We started from a nanobody of 114 residues, set against a bacterial peptide deformylase, the enzyme that removes the formyl group from newly made proteins. Every structure and binding outcome described here came from a computer prediction, and none was measured.

The target sequence was: MATLDIKFLPDPILRRKARPVSRVDARIQRLLDDMLETMYASNGVGLAAPQVGISQRLIVLDIGDGPIRVVNPRLTFLGDEEELATEGCLSVPGVVGDVWRSLRILVRGLDENGRSLKLQAEGFLARAFQHEVDHLDGVLFVDKASDVRPITTEEAPEEDLEEGAPLDQTARSA

The starting nanobody was: QVQLQESGGGLVQAGGSLRLSCAASGSLSDDDILGWYRQAPGKQREFVAISIAKATVYAGSVKGRFTISRDNAKNTVYLQMNSLEPEDTAVYYCNVETYPGEYWGQGTQVTVSA

Predicted structure:
Amino acid sequence: MATLDIKFLPDPILRRKARPVSRVDARIQRLLDDMLETMYASNGVGLAAPQVGISQRLIVLDIGDGPIRVVNPRLTFLGDEEELATEGCLSVPGVVGDVWRSLRILVRGLDENGRSLKLQAEGFLARAFQHEVDHLDGVLFVDKASDVRPITTEEAPEEDLEEGAPLDQTARSA
Amino acid sequence: QVQLQESGGGLVQAGGSLRLSCAASGSLSDDDILGWYRQAPGKQREFVAISIAKATVYAGSVKGRFTISRDNAKNTVYLQMNSLEPEDTAVYYCNVETYPGEYWGQGTQVTVSA
């Protein structure tokens, strides 16, 4: 298993719309596993394939309940409730900002075995999915955020330095 | 490959204003990260302002007084500095991050007298 190199703005791969995967084969399974290792090594809670130089529709997440792998994810918003919270991104280092996200979503796609995946997410998990799926469309949190600001030492011990607005085990969105 | 040239520095009294310009030798894109940094004598270079995506970010010591902007037709980045204080005295550097390179200007001196 290997960690992958993280790409940073202004690398244009972060602005491309990633292509769907036609089949989940052994190569895709290996990429998903390498993405998870890269996510964990960077203390992130999510990672999208463009962030590691791969313009395919792959995401991985783990908000503390174990890894989730999704191929060709699609999101449906459930209701109109939103929540404002601070986000950061490994690919936009040194800044955080406040982003409104839908509180509840439905996630569809394929799992690592190519089988249909359907998952209802809410709260922090819903935020993480929306953040990572945005990467697949070339959208970064700084495109949506208000109050974009440097990470400071006073923010560092709380929710902002390790990124990921929420908290407890925290970690950062990639 | 990209060359940056700052201008607009000089001597100004406290409370005054200056506008710094940074001319780039190549086209600037909206995804390029544009910035101003400064270095006072005996200190490390410090962040002043950046333009990243559609956001602008300022150091706390200059927020509300300084404004970064750009003119794409002239490939020029600006720093409008208002309400200058003696503590703003420094060499100011323009920075542009493009894919795949990062470029710095040679700097322009700003001196704010009491």
């Amino acid at each position: 298993m290997a960690t992958l190199d993280i790409k940073f703005l202004p690398d244009p791969i972060l602005r491309r719309k990633a292509r769907p995967v036609s089949r989940v084969d052994a190569r895709i399974q290996r990429l998903l596993d390498d993405m998870l290792e890269t996510m964990y090594a960077s203390n992130g809670v999510g990672l999208a394939a463009p962030q590691v130089g791969i313009s395919q529709r792959l995401i991985v997440l783990d908000i503390g309940d174990g890894p989730i792998r999704v191929v060709n994810p699609r999101l449906t918003f459930l209701g109109d409730e939103e929540e404002l919270a601070t986000e950061g991104c490994l690919s936009v280092p040194g800044v955080v900002g406040d982003v409104w996200r839908s509180l509840r979503i439905l996630v569809r796609g394929l799992d690592e075995n190519g089988r249909s995946l359907k998952l209802q997410a809410e709260g922090f998990l819903a935020r993480a999915f929306q953040h990572e799926v945005d990467h697949l469309d070339g959208v970064l949190f700084v495109d949506k955020a208000s109050d974009v600001r440097p990470i400071t030492t006073e923010e560092a011990p709380e929710e902002d330095l390790e990124e990921g607005a929420p908290l407890d085990q925290t970690a950062r969105s990639a | 490959q990209v060359q940056l040239q700052e201008s607009g520095g000089g001597l100004v009294q406290a409370g005054g204003s200056l506008r710094l310009s940074c001319a780039a030798s190549g086209s600037l894109s909206d995804d390029d990260i544009l910035g101003w940094y400064r270095q006072a004598p005996g200190k490390q270079r410090e962040f002043v302002a950046i333009s990243i995506a559609k956001a602008t970010v300022y150091a706390g010591s200059v927020k509300g007084r300084f404004t970064i902007s750009r003119d794409n037709a002239k490939n020029t980045v600006y720093l409008q500095m208002n309400s200058l204080e003696p503590e703003d005295t420094a060499v100011y550097y323009c920075n542009v991050e493009t894919y795949p390179g990062e470029y710095w200007g040679q700097g322009t001196q700003v001196t704010v007298s009491a």

With each chain numbered sequentially, rather than by an antibody scheme, the nanobody lay across two stretches of the target. Near the target's N terminus, I33 of CDR1 and I52 of CDR2 rested on L9, while D31 of CDR1 formed a salt bridge with R15. From CDR3, E97 met the target's P10, and Y99 covered D11 and P12.

Toward the target's C terminus, CDR2 placed A53 against V142, A55 against V148, and V57 along V148, R149 and P150. The framework residue F47 also reached P150. This design was our first template, meaning the best design so far, on which each mutant was built and against which it was judged.

The first mutant changed I to Y at position 33, and predicted affinity was lower. The tyrosine still lay against the target's L9, as the isoleucine had, and the binder even gained contacts, from D31 to L9 and from Y99 to P10. The contacts therefore did not explain the loss. Perhaps a broad, polar-tipped ring suited the leucine less well than a compact aliphatic group did. We kept I33.

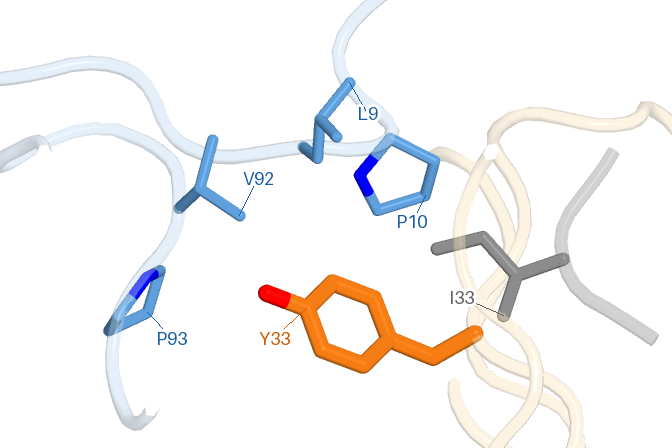
I to Y at binder position 33 near target L9, P10, V92 and P93, with the old side chain gray, the new one orange and the target's residues blue. The close-ups each come from a single predicted structure, whose polar contacts are dashed; only those that persist from model to model count as bonds in the text.

Changing A to P at position 55 was predicted to weaken binding greatly. The alanine had sat against the target's V148, but with proline the nanobody had no reliable placement, so there were no new contacts to read. Proline restricts the backbone and removes its amide hydrogen, and CDR2 may have been unable to hold its shape under those constraints.

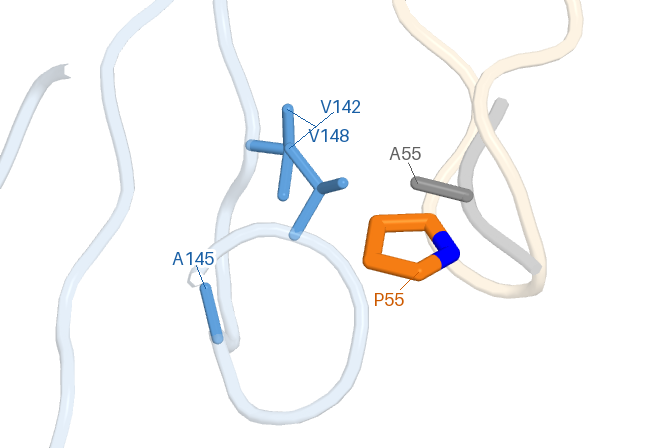
A to P at binder position 55, laid onto the template's pose, with target V142, A145 and V148.

With Y to I at position 99, the modelled interface deteriorated sharply. The tyrosine had spanned the target's D11 and P12, whereas the mutant yielded no trustworthy complex. Aromatic rings often stack well against proline, and a shorter, branched side chain probably could not supply that flat face, hydrophobic though it was.

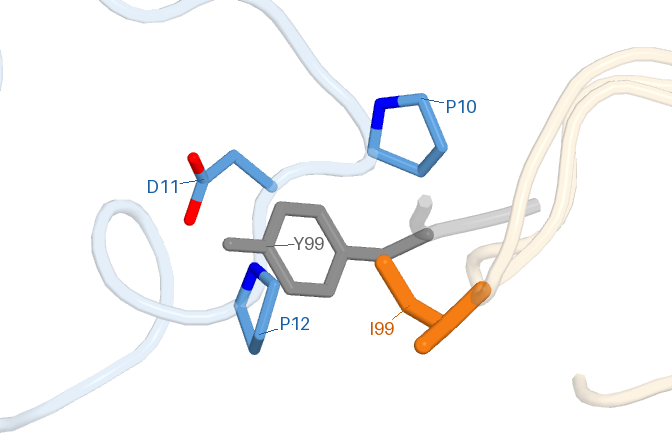
Y to I at binder position 99, superimposed on the template's pose beside target P10, D11 and P12.

Next came A to V at position 53, which was expected to help. Like the alanine, the valine leaned on the target's V142, and the binder's D31 now reached L9 as well. Two extra methyl groups plausibly made a snugger fit against a nonpolar partner on this helix. The mutant became the template, and V53 was carried forward.

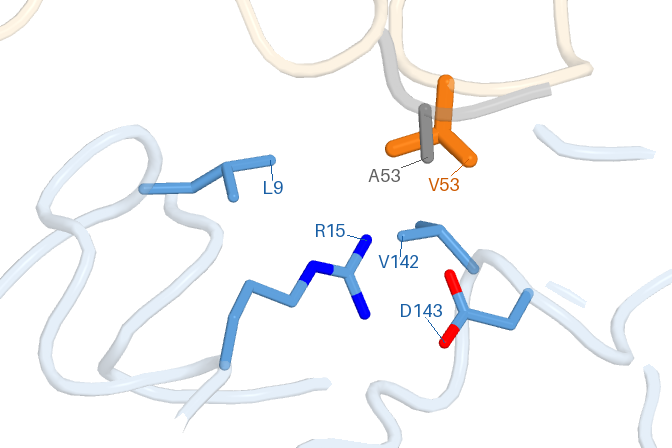
A to V at binder position 53, with target L9, R15, V142 and D143.

For I to W at position 52, predicted affinity was far lower. The isoleucine had pressed against the target's L9, and with tryptophan no dependable binding mode emerged. The likely difficulty was shape, since a large, rigid indole needs much more room than the side chain it replaced.

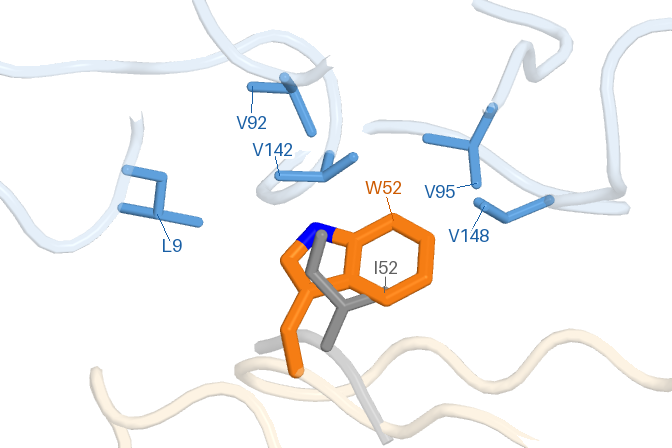
I to W at binder position 52, placed on the template's pose among target L9, V92, V95, V142 and V148.

We then combined I to M at position 52 with T to W at position 98, and the pair was expected to hurt badly. In the template, I52 lay on the target's L9, while T98 only grazed P10. The mutant could not be positioned with confidence. The flexible methionine might have fitted poorly, or the tryptophan might have crowded CDR3, but we could not separate the two.

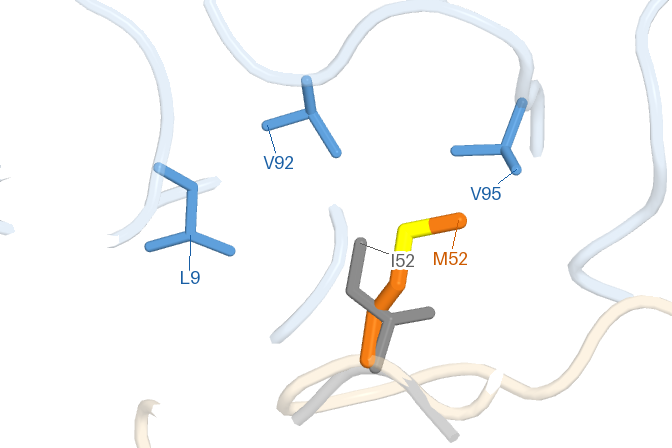
I to M at binder position 52, overlaid on the template's pose with target L9, V92 and V95.

Another double mutant, I to V at position 52 and Y to S at position 99, was predicted to bind much more weakly. The valine touched the target's V142 in place of L9. The serine only brushed P10 and P12, where tyrosine had lain firmly on D11 and P12. Both side chains had shrunk and both had let go of the N-terminal stretch, so either could have contributed.

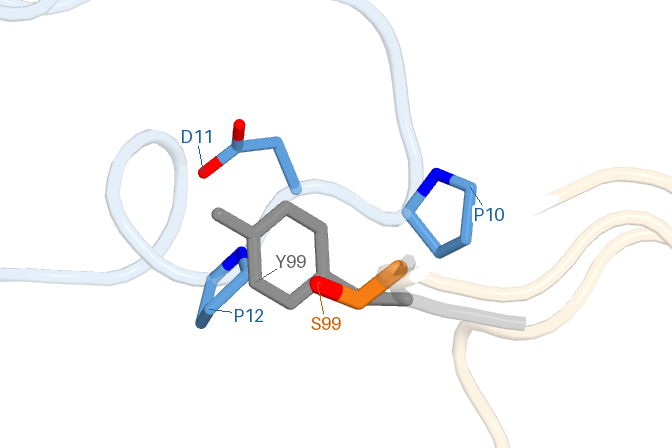
Y to S at binder position 99, with target P10, D11 and P12.

When Y to Q at position 58 was paired with Y to I at position 99, the modelled interface deteriorated severely. Y58 had been at the fringe, just skimming the target's P150, and Y99 had covered D11 and P12. No credible pose was found for the mutant. Isoleucine at 99 had done the same by itself in the starting design, so it may have sufficed here, and we learned little about the glutamine.

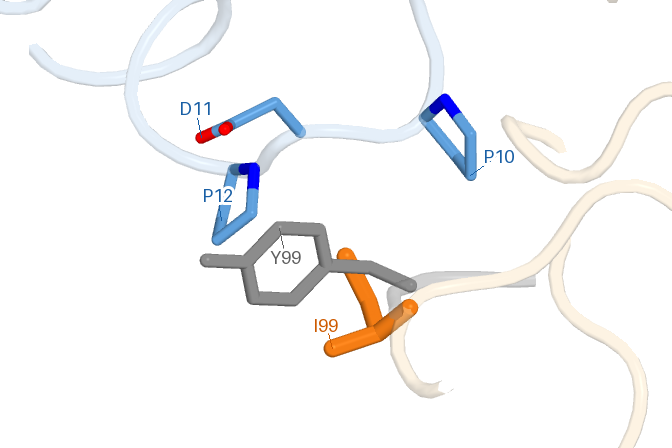
Y to I at binder position 99, next to target P10, D11 and P12.

The combination of I to M at position 33 and Y to N at position 58 gave a much lower predicted affinity. It replaced one of the side chains on the target's L9, along with the tyrosine at the edge of P150, and left the docking uncertain. Losing the branched isoleucine was a reasonable suspect, but a residue with little contact can still support its own loop, so neither mutation could be singled out.

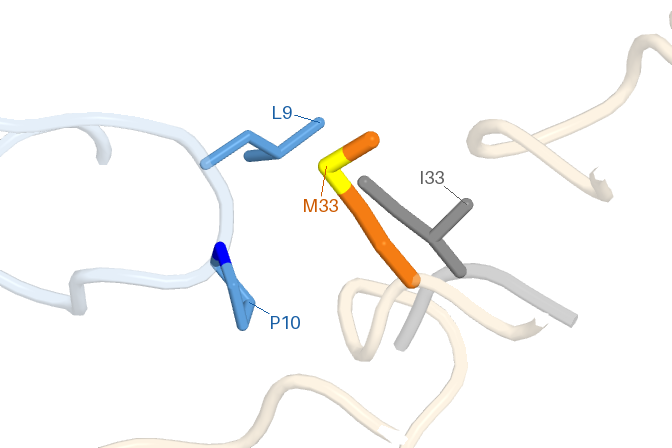
I to M at binder position 33, with target L9 and P10.

On its own, Y to E at position 99 was expected to hurt a great deal. Where the ring had rested on the target's D11 and P12, we again had no convincing complex. Glutamate lacked the aromatic surface, and its negative charge could also have been repelled by D11.

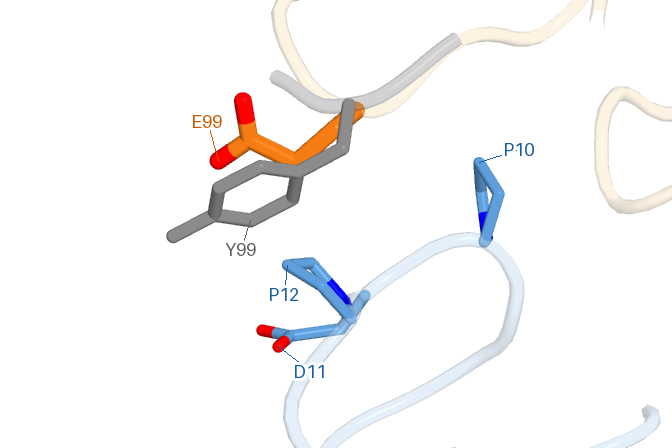
Y to E at binder position 99, shown with target P10, D11 and P12.

Mutating T to I at position 98 was predicted to weaken binding. Both side chains made only glancing contact with the target's P10, although the binder's E97 moved closer to that proline in the mutant. These contacts offered no clear cause. Possibly the added hydrophobic surface found nothing to bury itself against. The template kept T98.

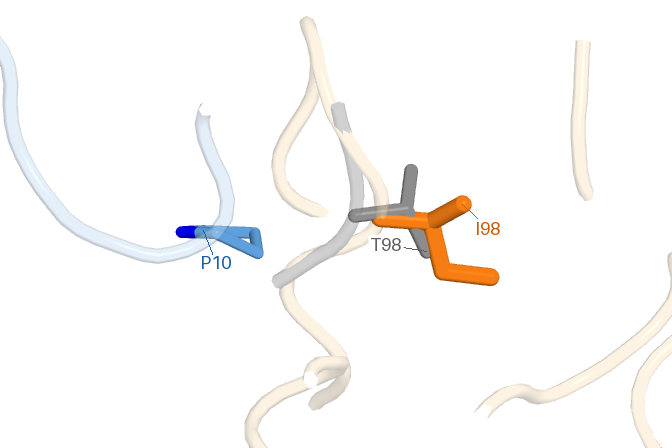
T to I at binder position 98, beside target P10.

With T to S at position 56 and E to H at position 97 together, the modelled interface improved. Position 56 stayed at the margin of the target's V148. At 97, the glutamate had only skirted L9 and P10 in this template, whereas the histidine settled against P10. A ring against proline and the removal of an acid near the target's D11 were both plausible benefits, but neither mutation was tested alone. Both passed into the new template.

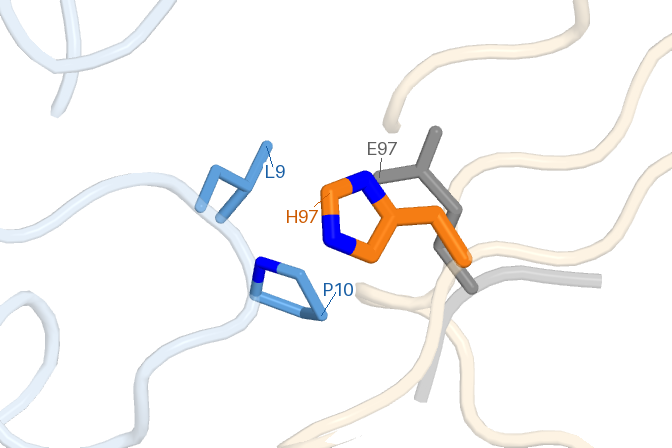
E to H at binder position 97, with target L9 and P10.

Changing V to T at position 57 lowered predicted affinity steeply. The valine had been nestled against the target's V95, V148, R149 and P150, and the threonine kept only R149 and P150. Elsewhere, the binder's I52 left L9 for V95 and V142, H97 lost its hold on P10, and F47 came onto P150. Threonine is nearly the shape of valine, with a hydroxyl in place of a methyl. That suggested this spot needed a fully nonpolar group, and that disturbing it shifted the wider interface.

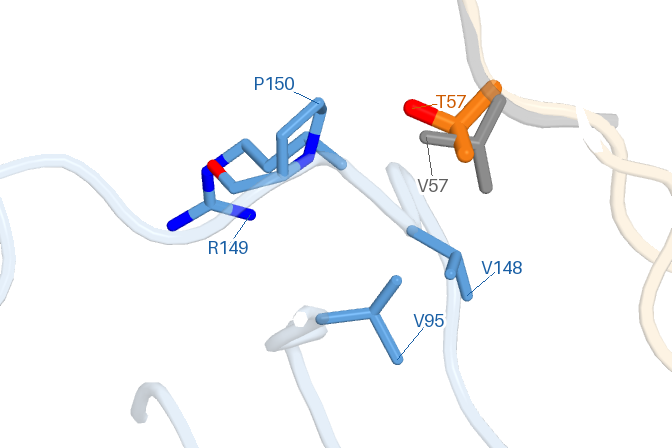
V to T at binder position 57, with target V95, V148, R149 and P150.

The mutation of Y to K at position 99 was predicted to weaken binding drastically. In this template the tyrosine stretched over the target's P10, D11 and P12, and the lysine mutant had no well-defined pose. A positive charge might have seemed a match for D11, yet acid and base had now both fared poorly. The simplest reading was that the ring mattered more than charge.

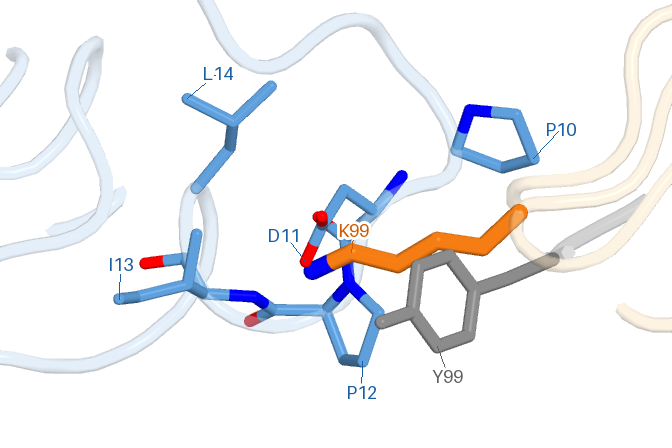
Y to K at binder position 99, laid onto the template's pose with target P10, D11, P12, I13 and L14.

For H to R at position 97, predicted affinity was higher. The histidine had sat against the target's P10, but the arginine scarcely reached it, and the binder's I52 lost a contact with V92. Packing did not account for the gain. One possibility was electrostatic, since the progression from glutamate through histidine to arginine added positive charge in the neighborhood of the target's D11, although no salt bridge from R97 appeared. This mutant became the template.

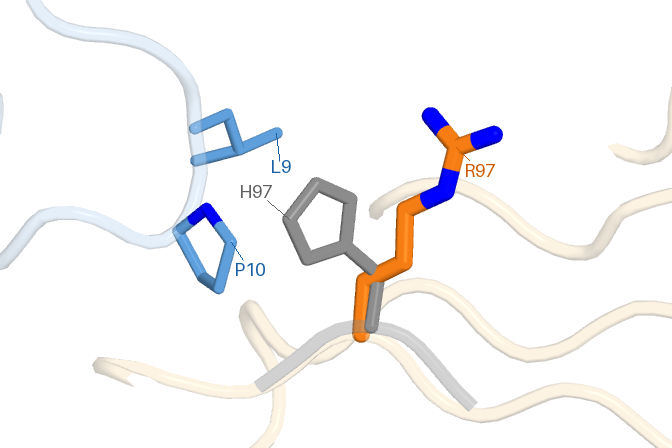
H to R at binder position 97, with target L9 and P10.

That was the best design overall, carrying A to V at position 53, T to S at position 56 and E to R at position 97. Its interface was modelled with confidence, and its predicted binding was far better than that of the starting nanobody.

The final sequence was: QVQLQESGGGLVQAGGSLRLSCAASGSLSDDDILGWYRQAPGKQREFVAISIVKASVYAGSVKGRFTISRDNAKNTVYLQMNSLEPEDTAVYYCNVRTYPGEYWGQGTQVTVSA

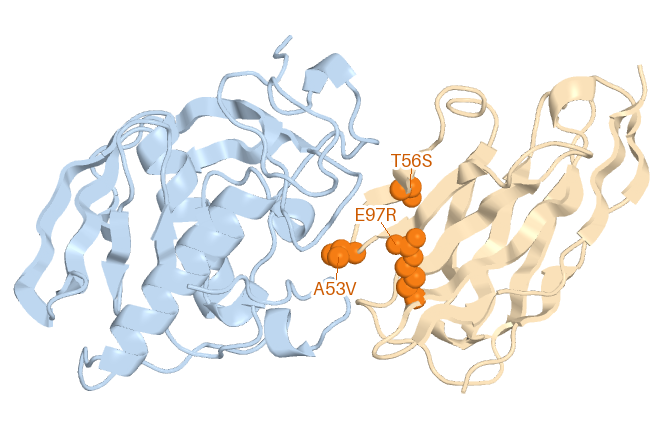
The whole final complex, with the target pale blue, the binder pale orange and the side chains that differ from the start as orange spheres.

So what did this target want? The predictions favored branched, nonpolar side chains on its exposed leucine and valines: the binder's I33 and I52 on L9, V53 on V142, and V57 against V95, V148, R149 and P150, with a small A55 on V148. They favored tyrosine at binder position 99, over the target's D11 and P12, although no other aromatic was tried there. The binder's D31 retained its salt bridge to R15 and was never varied. At position 97, arginine was preferred despite making little direct contact.

The predictions argued against large aromatics at binder positions 33 and 52, proline at 55, a hydroxyl at 57, isoleucine at 98, and every replacement tried for Y99. They favored a close, modestly sized hydrophobic fit with that tyrosine left in place, and extra contacts alone were no guarantee of higher predicted affinity.